# Reading an arginine-rich surface: a nanobody against a Halobacterial output domain

The target is a Halobacterial output domain-containing protein from Halobacteriales. The binder is a nanobody of 120 residues, and both chains are numbered sequentially as shown.

Target sequence: MAACADAVADSWDRDWTDDASDVADRLEACLSENGVLGVLPGVLADAADAAGGELQAAPVAAPPYVVVTSRGPVLRATLDGGRLVVRFDVVRVTDDGRYERAADESSVVVDVR

Starting design: QVQLQESGGGLVQPGGSLRLSCAASGSTFSDYSMGWYRQDPGKGRELVALITPDGRTYYAGSVKGRFTISRDNAKNTVYLEMSSLKPEDTAVYYCNAVLDYGDDDFSEFWGQGTQVTVSS

Modelled complex:
């Protein structure tokens, strides 16, 4: 995942871009080509089990379960008791609306709503 | 916010074809990802096909080449064209609608289901 974020950021003429859809599209393509998208449904299922929730359907690498945003992939599911969200923040958005490579460490945020 | 009504299910012979329709009301259809899921008794629902607002499609491996999902935003309707039907396709088929809000949130709605039976 970090390698794909680095490759996307390296394609910019400067340290940033203002084109969110280009970031998301390139990141998704890279993650797909490296087989990362294919393993994410399993990660979501494991997170749901760890949260003690039951999925309504088997997750697939497609909305709503897996979406690739300009900040990184997001895993989402509806559980019996609420919403499970797992975010991998590998690109950050500045106050100016610019997209920059996040710190070398990928951030993972897990939330149950 | 959206109400979904499936139609087009029924009994068909192996090798036959059916067209499922799902009409949506109460909301802006063009913003939704629309999908078809199916369920055997005692099991969870599984994805059959999905179409995003921008027209990107996803299919389960078991139906690729046989099923086609499409949408008509003017009629607020999603379709599933099913061909080369097999007994294994027998299930209740559910329409699904998802609206993404952008901040890790989404709304999800399901129809009541329509029975498809493939039998000699």
């Amino acid at each position: 995942m970090a390698a794909c974020a680095d490759a996307v950021a390296d394609s910019w003429d400067r340290d940033w871009t203002d084109d969110a859809s280009d970031v998301a599209d390139r990141l998704e393509a890279c993650l797909s080509e490296n087989g990362v998208l294919g393993v994410l449904p399993g990660v979501l299922a494991d997170a749901a089990d760890a949260a003690g929730g039951e999925l309504q359907a088997a997750p697939v690498a497609a909305p709503p379960y897996v979406v690739v945003t300009s900040r990184g992939p997001v895993l989402r599911a509806t559980l019996d008791g609420g919403r499970l969200v797992v975010r991998f923040d590998v690109v950050r958005v500045t106050d100016d609306g610019r997209y920059e490579r996040a710190a070398d460490e990928s951030s993972v945020v897990v939330d149950v709503r | 916010q959206v109400q979904l009504q499936e139609s087009g299910g029924g009994l068909v012979q192996p090798g036959g074809s059916l067209r499922l329709s799902c009409a949506a009301s109460g909301s802006t259809f063009s913003d939704y990802s629309m999908g078809w899921y199916r369920q055997d008794p005692g099991k969870g629902r599984e994805l059959v096909a999905l179409i995003t607002p921008d027209g990107r499609t996803y299919y389960a491996g078991s139906v690729k080449g046989r099923f086609t999902i499409s949408r008509d935003n003017a009629k607020n309707t999603v379709y599933l064209e099913m061909s080369s039907l097999k007994p294994e396709d027998t299930a209740v088929y559910y329409c699904n609608a998802v609206l993404d809000y952008g901040d890790d949130d989404f709304s999800e709605f399901w129809g009541q289901g329509t029975q498809v039976t493939v039998s000699s």

No structure or change in binding described here was measured; all are computed predictions.

## The starting interface

In the starting model, the binder's framework meets one target loop: Y37 and R45 pack on A57, R45 also pairs backbone to backbone with A58, and L47 packs on V60. From CDR2, L50 and Y58 reach P63, Y58 also covers A62, and R56 forms a salt bridge with E28. CDR3 crosses the strands. There V98 packs on P64, D100 pairs with R76, D104 with R87, and D105 with R83. F106 packs among P64, R76, A77 and R83, and its backbone hydrogen-bonds to R83. E108 hydrogen-bonds to T78.

This design is the first template. Each mutant is compared with the current template and replaces it only if its computed binding is better.

## The acids of CDR3

Problem: The first mutant carries D105W. In the template, D105 forms a salt bridge with target R83. What does a large aromatic do in its place?

Solution: Computed binding goes down, and the template stays. The model does not place W105 confidently, so its new contacts cannot be read. A likely reason is charge: tryptophan is neutral and cannot replace the acid's salt bridge to R83.

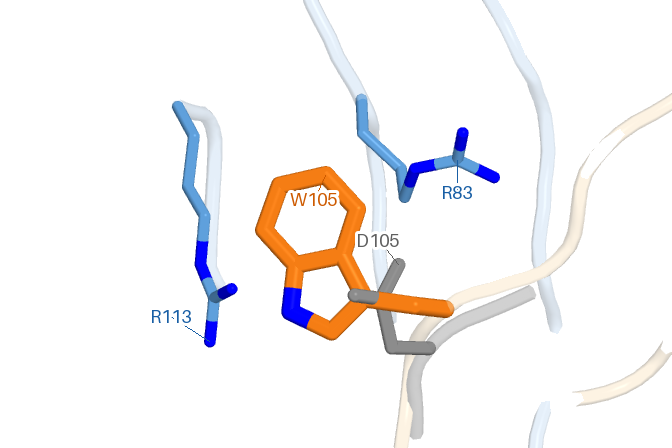
Close-up of D105W near target R83 and R113, with the old side chain in gray, the new one in orange and the target's residues in blue. Here and below, any dashes link polar atoms that lie close in one sampled model; the description keeps to bonds found in a majority of the models.

Problem: D104 packs on target V85 and forms a salt bridge with R87. The change is D104E, which keeps the charge and lengthens the side chain. Does length matter here?

Solution: The mutant is predicted to bind more tightly, and D104E enters the template. E104 still packs on V85 and pairs with R87, but now also with R113. Nearby, the backbone of D103 gains a hydrogen bond to R76. The longer acid probably helps by reaching two arginines at once.

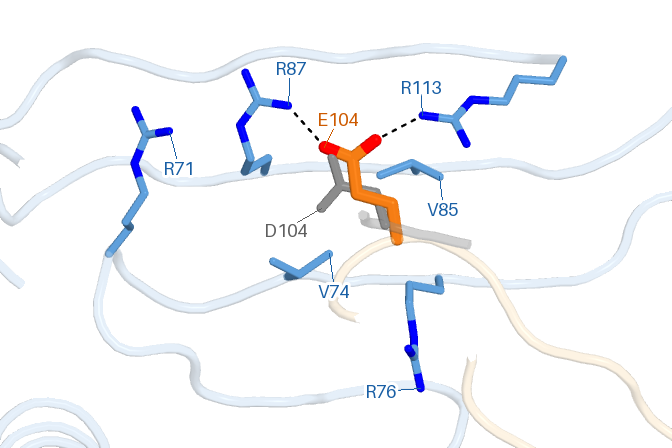
Close-up of D104E, with target V85, R87 and R113 among the residues drawn.

Problem: D100 forms a salt bridge with target R76. The same kind of change, D100E, is made here. What should we expect?

Solution: Computed binding goes up, and D100E is carried forward. The listed contact is unchanged, a salt bridge with R76, so the contacts alone do not explain the gain. The extra length may suit this pairing better.

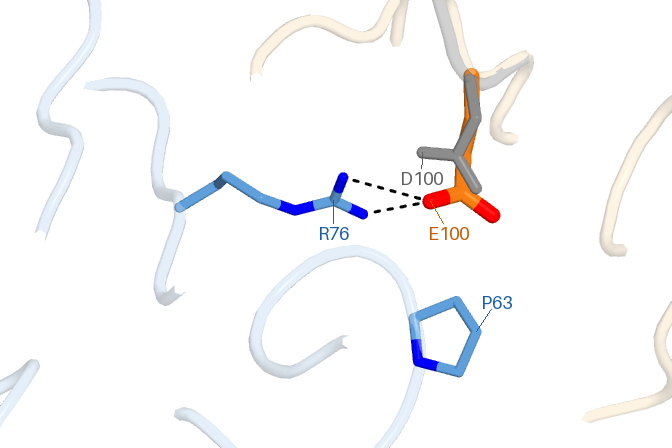
Close-up of D100E, with target P63 and R76.

## The CDR3 tip and CDR1

Problem: Two changes come together, D103N and F106I. D103 packs on target T69, and its backbone hydrogen-bonds to R76. F106 packs on P64, R76, A77 and R83, with a backbone hydrogen bond to R83. Can the interface absorb both?

Solution: Computed binding falls sharply, and neither change is kept. Neither new residue has a confident placement. The pair removes a negative charge and an aromatic ring, either of which could matter, and this mutant cannot separate them.

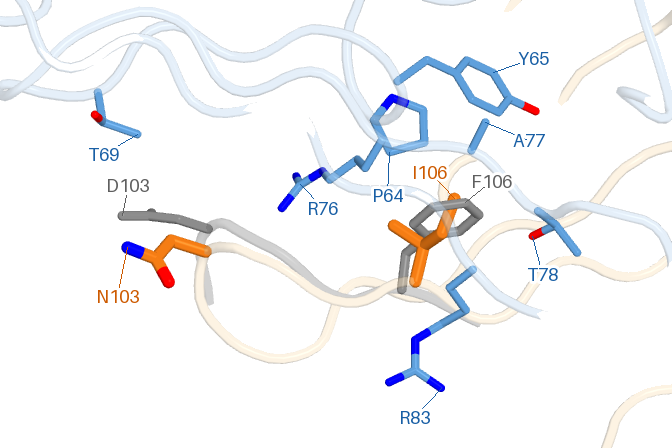
Close-up of F106I and D103N, with target P64, T69, R76 and R83 among the residues drawn.

Problem: The next mutant pairs S33H in CDR1 with T57L in CDR2. S33 only grazes target P63, and T57 has no steady target contact. What happens when both grow larger?

Solution: The mutant is predicted to bind more tightly, and both changes join the template. H33 now packs on P63, while L57 still has no steady contact. The larger, aromatic histidine offers a plausible reason, but the changes were never separated, so the credit stays open.

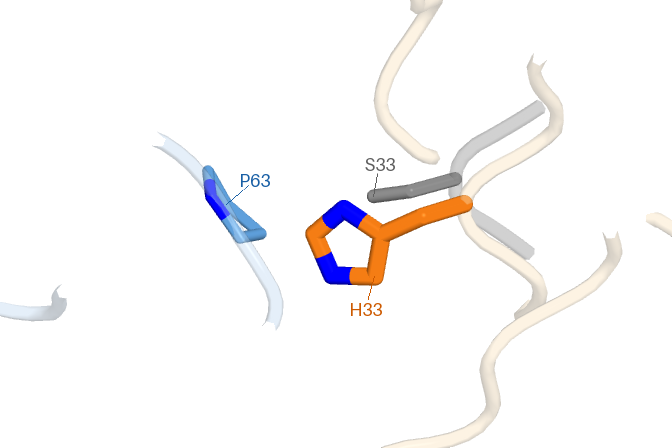
Close-up of S33H, with target P63.

Problem: F106 still sits among P64, R76, A77 and R83 of the target. The change is F106N, a small polar side chain for an aromatic one. How does the site respond?

Solution: The mutant is predicted to bind far more weakly, and the template stands. N106 is not confidently placed. Asparagine lacks the broad nonpolar surface that phenylalanine offers, which probably accounts for much of the loss.

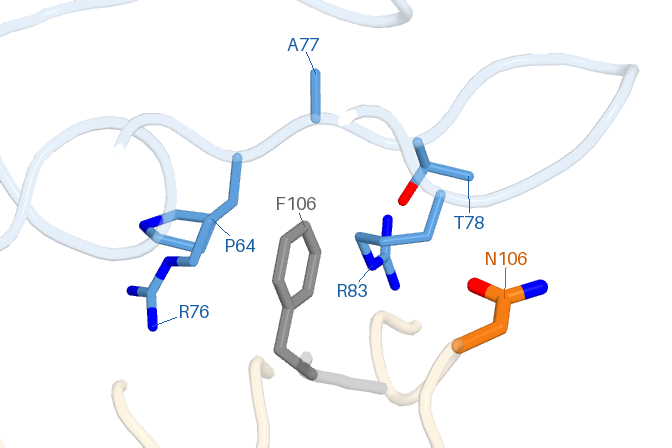
Close-up of F106N, laid onto the earlier design's pose, with target P64, R76, A77, T78 and R83.

## From E100 to D105

Problem: E100 forms a salt bridge with target R76. E100Q keeps nearly the same size and shape but removes the charge. Is a polar group enough?

Solution: Computed binding goes down, so E100 remains. Q100 still finds R76, but through a hydrogen bond between a neutral side chain and the arginine. Losing the attraction between opposite charges is the likely cost.

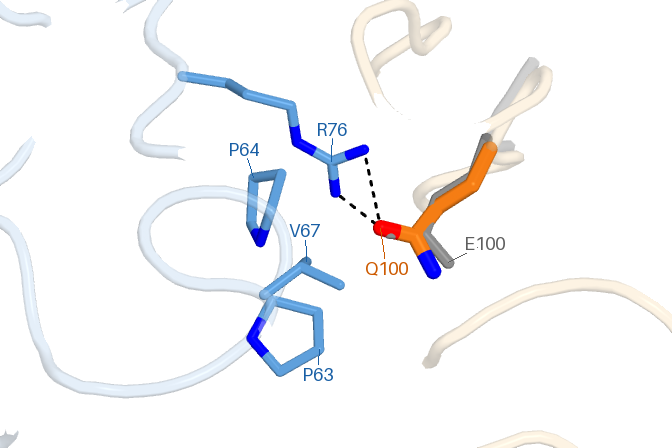
Close-up of E100Q, with target P63, P64, V67 and R76.

Problem: V98 packs on target P64. The change V98F puts a ring there. Does more surface bring more binding?

Solution: Computed binding drops steeply, and V98 stays. Yet F98 touches more, packing on P64, Y65 and R76. Around it, Y37 hydrogen-bonds to Y65, H33 gains P64, L50 moves from P63 to P64, and F106 loses P64. The ring's bulk seems to disturb its neighbours.

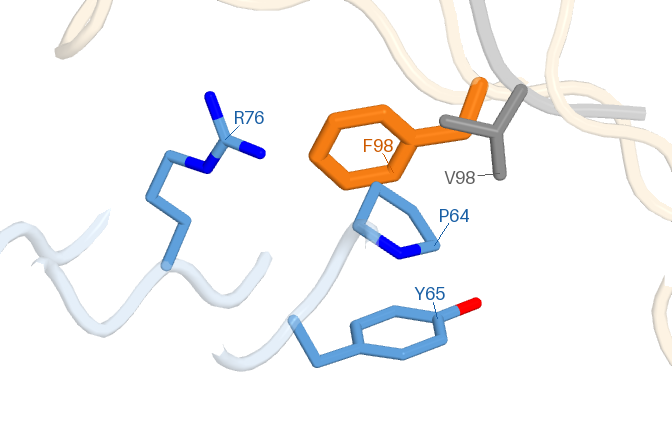
Close-up of V98F, with target P64, Y65 and R76.

Problem: F106M swaps the aromatic ring, which packs on P64, R76, A77 and R83, for a flexible nonpolar chain. Can methionine fill the same role?

Solution: The mutant is predicted to bind much more weakly and is set aside. M106 packs on P64, Y65, R76 and A77, but its packing on R83 and its backbone hydrogen bond there are gone. H33 gains P64, L50 loses P63, and Y37 and N96 hydrogen-bond to Y65. Being nonpolar is apparently not enough without the ring.

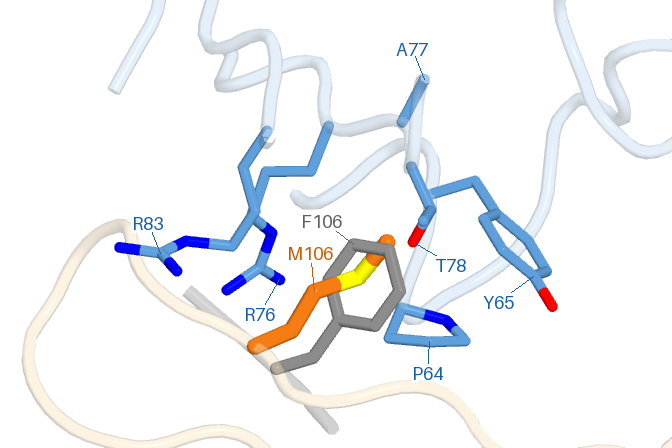
Close-up of F106M, with target P64, Y65, R76, A77, T78 and R83.

Problem: V98W places a still larger aromatic where V98 packs on target P64. What follows?

Solution: Computed binding again falls by a large margin, and the template is unchanged. W98 packs on P64, Y65 and R76. Y37 hydrogen-bonds to Y65, D105 adds a salt bridge with R113, L50 shifts from P63 to P64, and F106 loses P64. As with V98F, excess size is the likely problem.

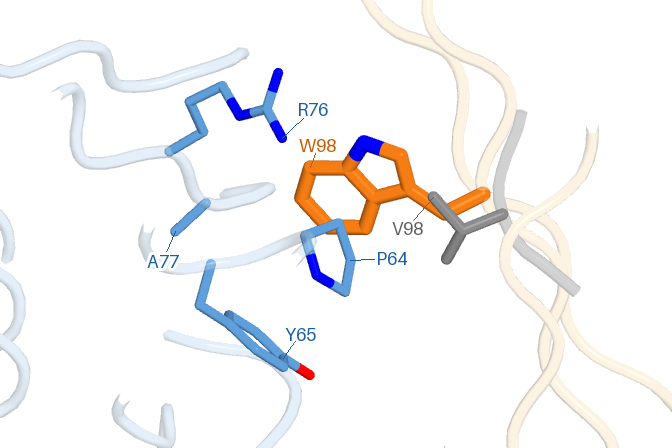
Close-up of V98W, with target P64, Y65, R76 and A77.

Problem: F106V trims the ring to a short branched side chain. Recall that F106 packs on four target residues and hydrogen-bonds to R83 through its backbone. Which of these survive?

Solution: Only the backbone hydrogen bond does, and the mutant is predicted to bind far more weakly. The template is kept. D105 gains a salt bridge with R113 and E108 a hydrogen bond to T78, but neither makes up the difference. Valine is probably too small to replace the ring's packing.

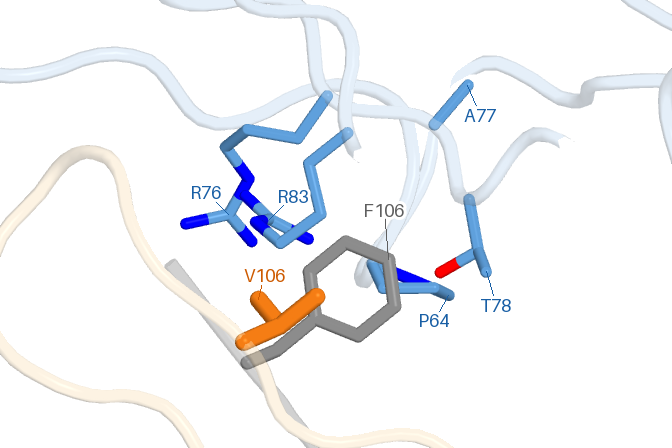
Close-up of F106V, with target P64, R76, A77, T78 and R83.

Problem: D105 pairs with target R83. D105V offers a small nonpolar side chain instead. How does it fare?

Solution: Computed binding goes down heavily, and D105 is retained. V105 has no confident placement. Like tryptophan at this position, valine carries no negative charge for R83, which is the simplest explanation for both losses.

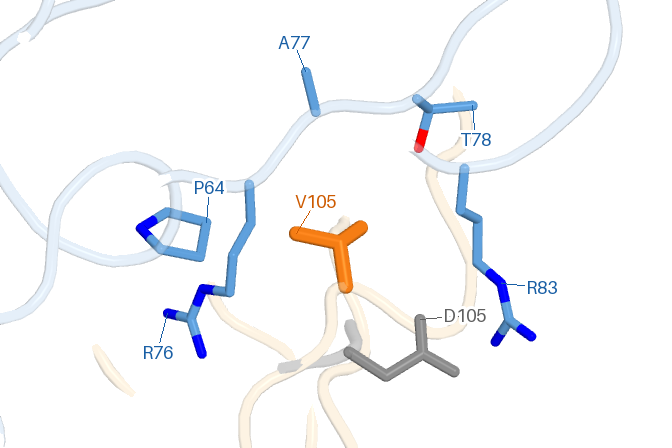
Close-up of D105V, with target P64, R76, A77, T78 and R83.

## The ring, the acids and L50

Problem: F106Y keeps the aromatic ring that packs on P64, R76, A77 and R83, and adds a hydroxyl. Does the polar group change anything?

Solution: Computed binding is about level with the template, so F106 stays. Y106 keeps all the packing and the backbone hydrogen bond to R83, and its side chain hydrogen-bonds to both the side chain and the backbone of T78. The contacts do not show why these extra bonds bring no gain.

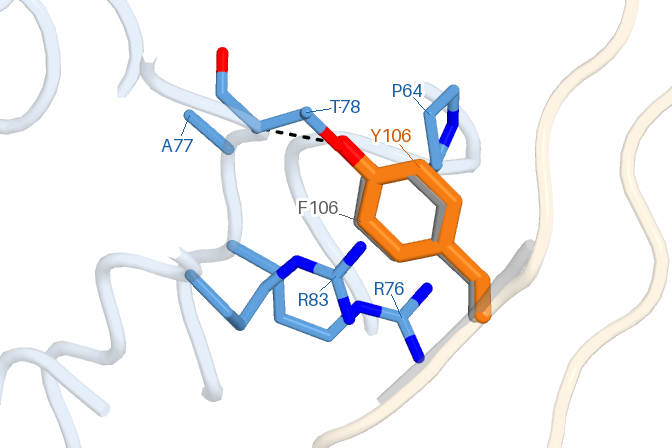
Close-up of F106Y, with target P64, R76, A77, T78 and R83.

Problem: E104 packs on target V85 and pairs with R87 and R113. The change E104N shortens the side chain and removes its charge. What remains?

Solution: The packing on V85 remains, but both salt bridges vanish. The mutant is predicted to bind more weakly, and E104 is kept. The missing negative charge between two arginines is the likely reason.

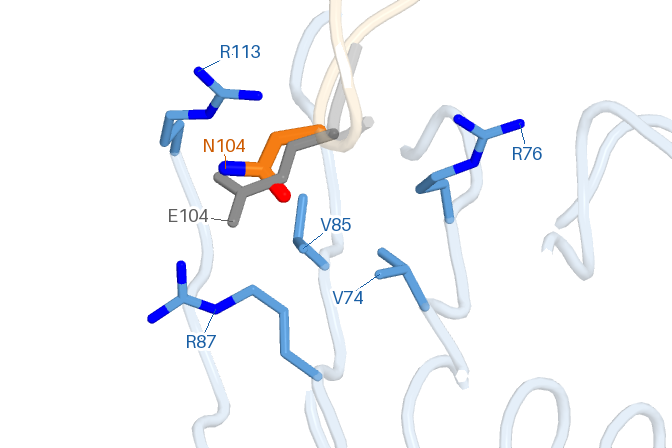
Close-up of E104N, with target V74, R76, V85, R87 and R113.

Problem: F106L replaces the ring, with its contacts to P64, R76, A77 and R83, by a branched nonpolar side chain. Is leucine close enough?

Solution: Computed binding goes down by a wide margin, and the template holds. L106 is not confidently placed. Leucine is nonpolar but not aromatic, which again suggests that the ring itself matters.

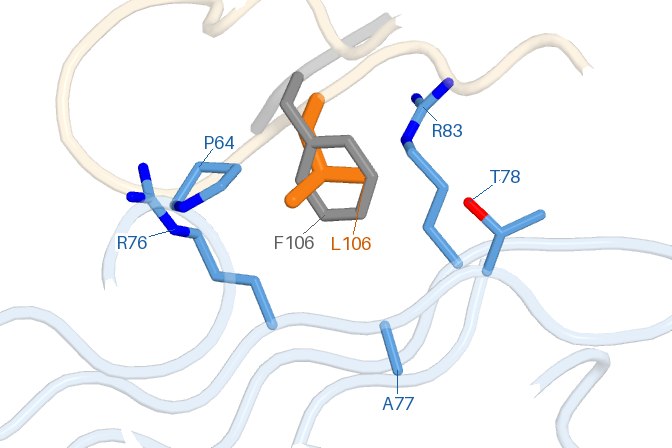
Close-up of F106L, with target P64, R76, A77, T78 and R83.

Problem: F106L returns alongside L50I. L50 packs on target P63, and F106 makes its usual contacts. Does the partner change the result?

Solution: No: the double mutant is also predicted to bind far more weakly, and neither change is kept. I50 only skims A62 and P63. L106 packs on R76 and keeps the backbone hydrogen bond to R83. H33 and E100 gain P64, and N96 hydrogen-bonds to Y65. Since F106L alone is already very costly, the effect of L50I cannot be judged.

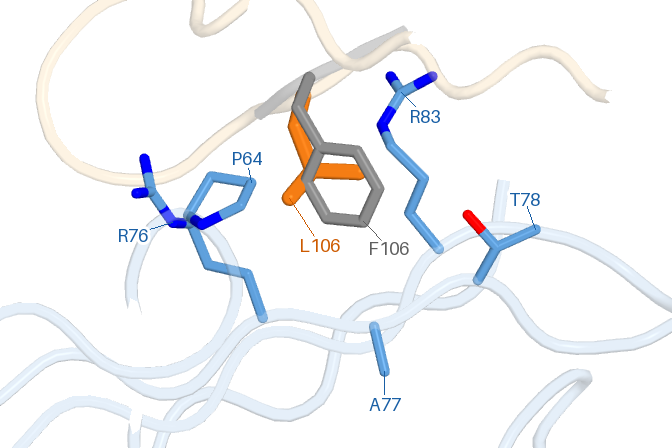
Close-up of F106L from the double mutant with L50I, with target P64, R76, A77, T78 and R83.

Problem: E100 pairs with target R76. E100D keeps the charge and shortens the side chain. Is aspartate equivalent here?

Solution: Computed binding goes down, and E100 stays. D100 still forms the salt bridge with R76, so the listed contacts do not explain the loss. It does agree with the earlier gain from D100E, and the shorter reach may be to blame.

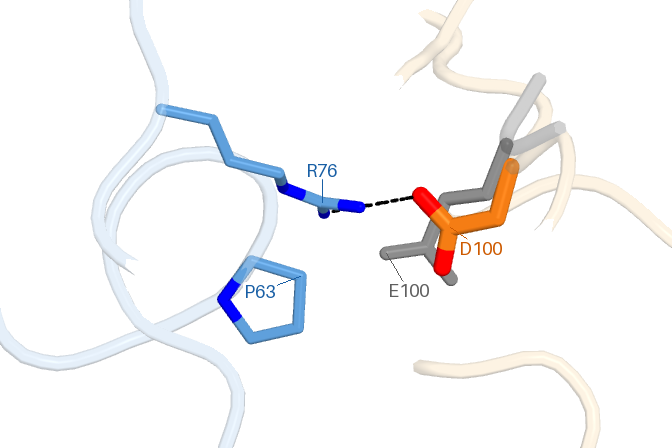
Close-up of E100D, with target P63 and R76.

## The final design

The best design is the template holding D104E, D100E, S33H and T57L. It is predicted to bind far more tightly than the starting design, though its modelled interface is only moderately confident.

Final design: QVQLQESGGGLVQPGGSLRLSCAASGSTFSDYHMGWYRQDPGKGRELVALITPDGRLYYAGSVKGRFTISRDNAKNTVYLEMSSLKPEDTAVYYCNAVLEYGDEDFSEFWGQGTQVTVSS

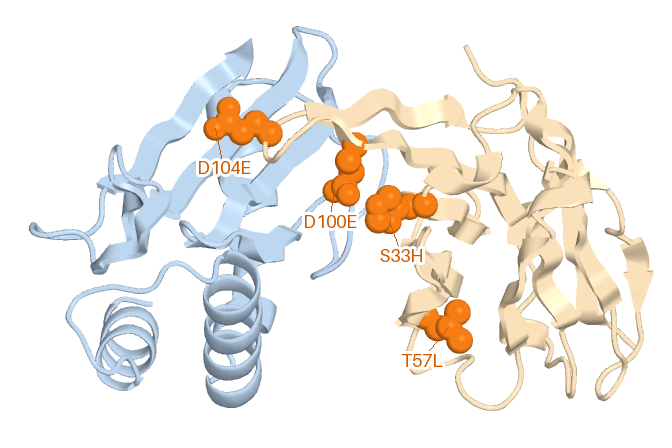
The whole final complex, with the target in pale blue, the binder in pale orange and the side chains that differ from the start as orange spheres.

## What this target wants from a binder

The predictions favor negative charge opposite the target's arginines. Glutamate does best of the residues tried at 100, facing R76, and at 104, facing R87 and R113. At 105, facing R83, aspartate outdoes the two neutral residues tried; glutamate was not tested there. Neutral side chains are best avoided at all three positions.

Position 106 calls for an aromatic ring packed among P64, R76, A77 and R83. Phenylalanine and tyrosine are predicted to serve about equally, while asparagine, methionine, valine and leucine all cost a great deal. Position 98, against P64, favors a compact valine over phenylalanine or tryptophan, even though the larger rings touch more of the target.

Near P63, histidine at 33 looks useful, but it arrived with T57L, so its share is unproven. L50 and D103 were changed only alongside F106, and their own preferences remain open. The framework contacts with A57, A58 and V60, and the pairing of R56 with E28, were never tested; keeping them is the cautious choice.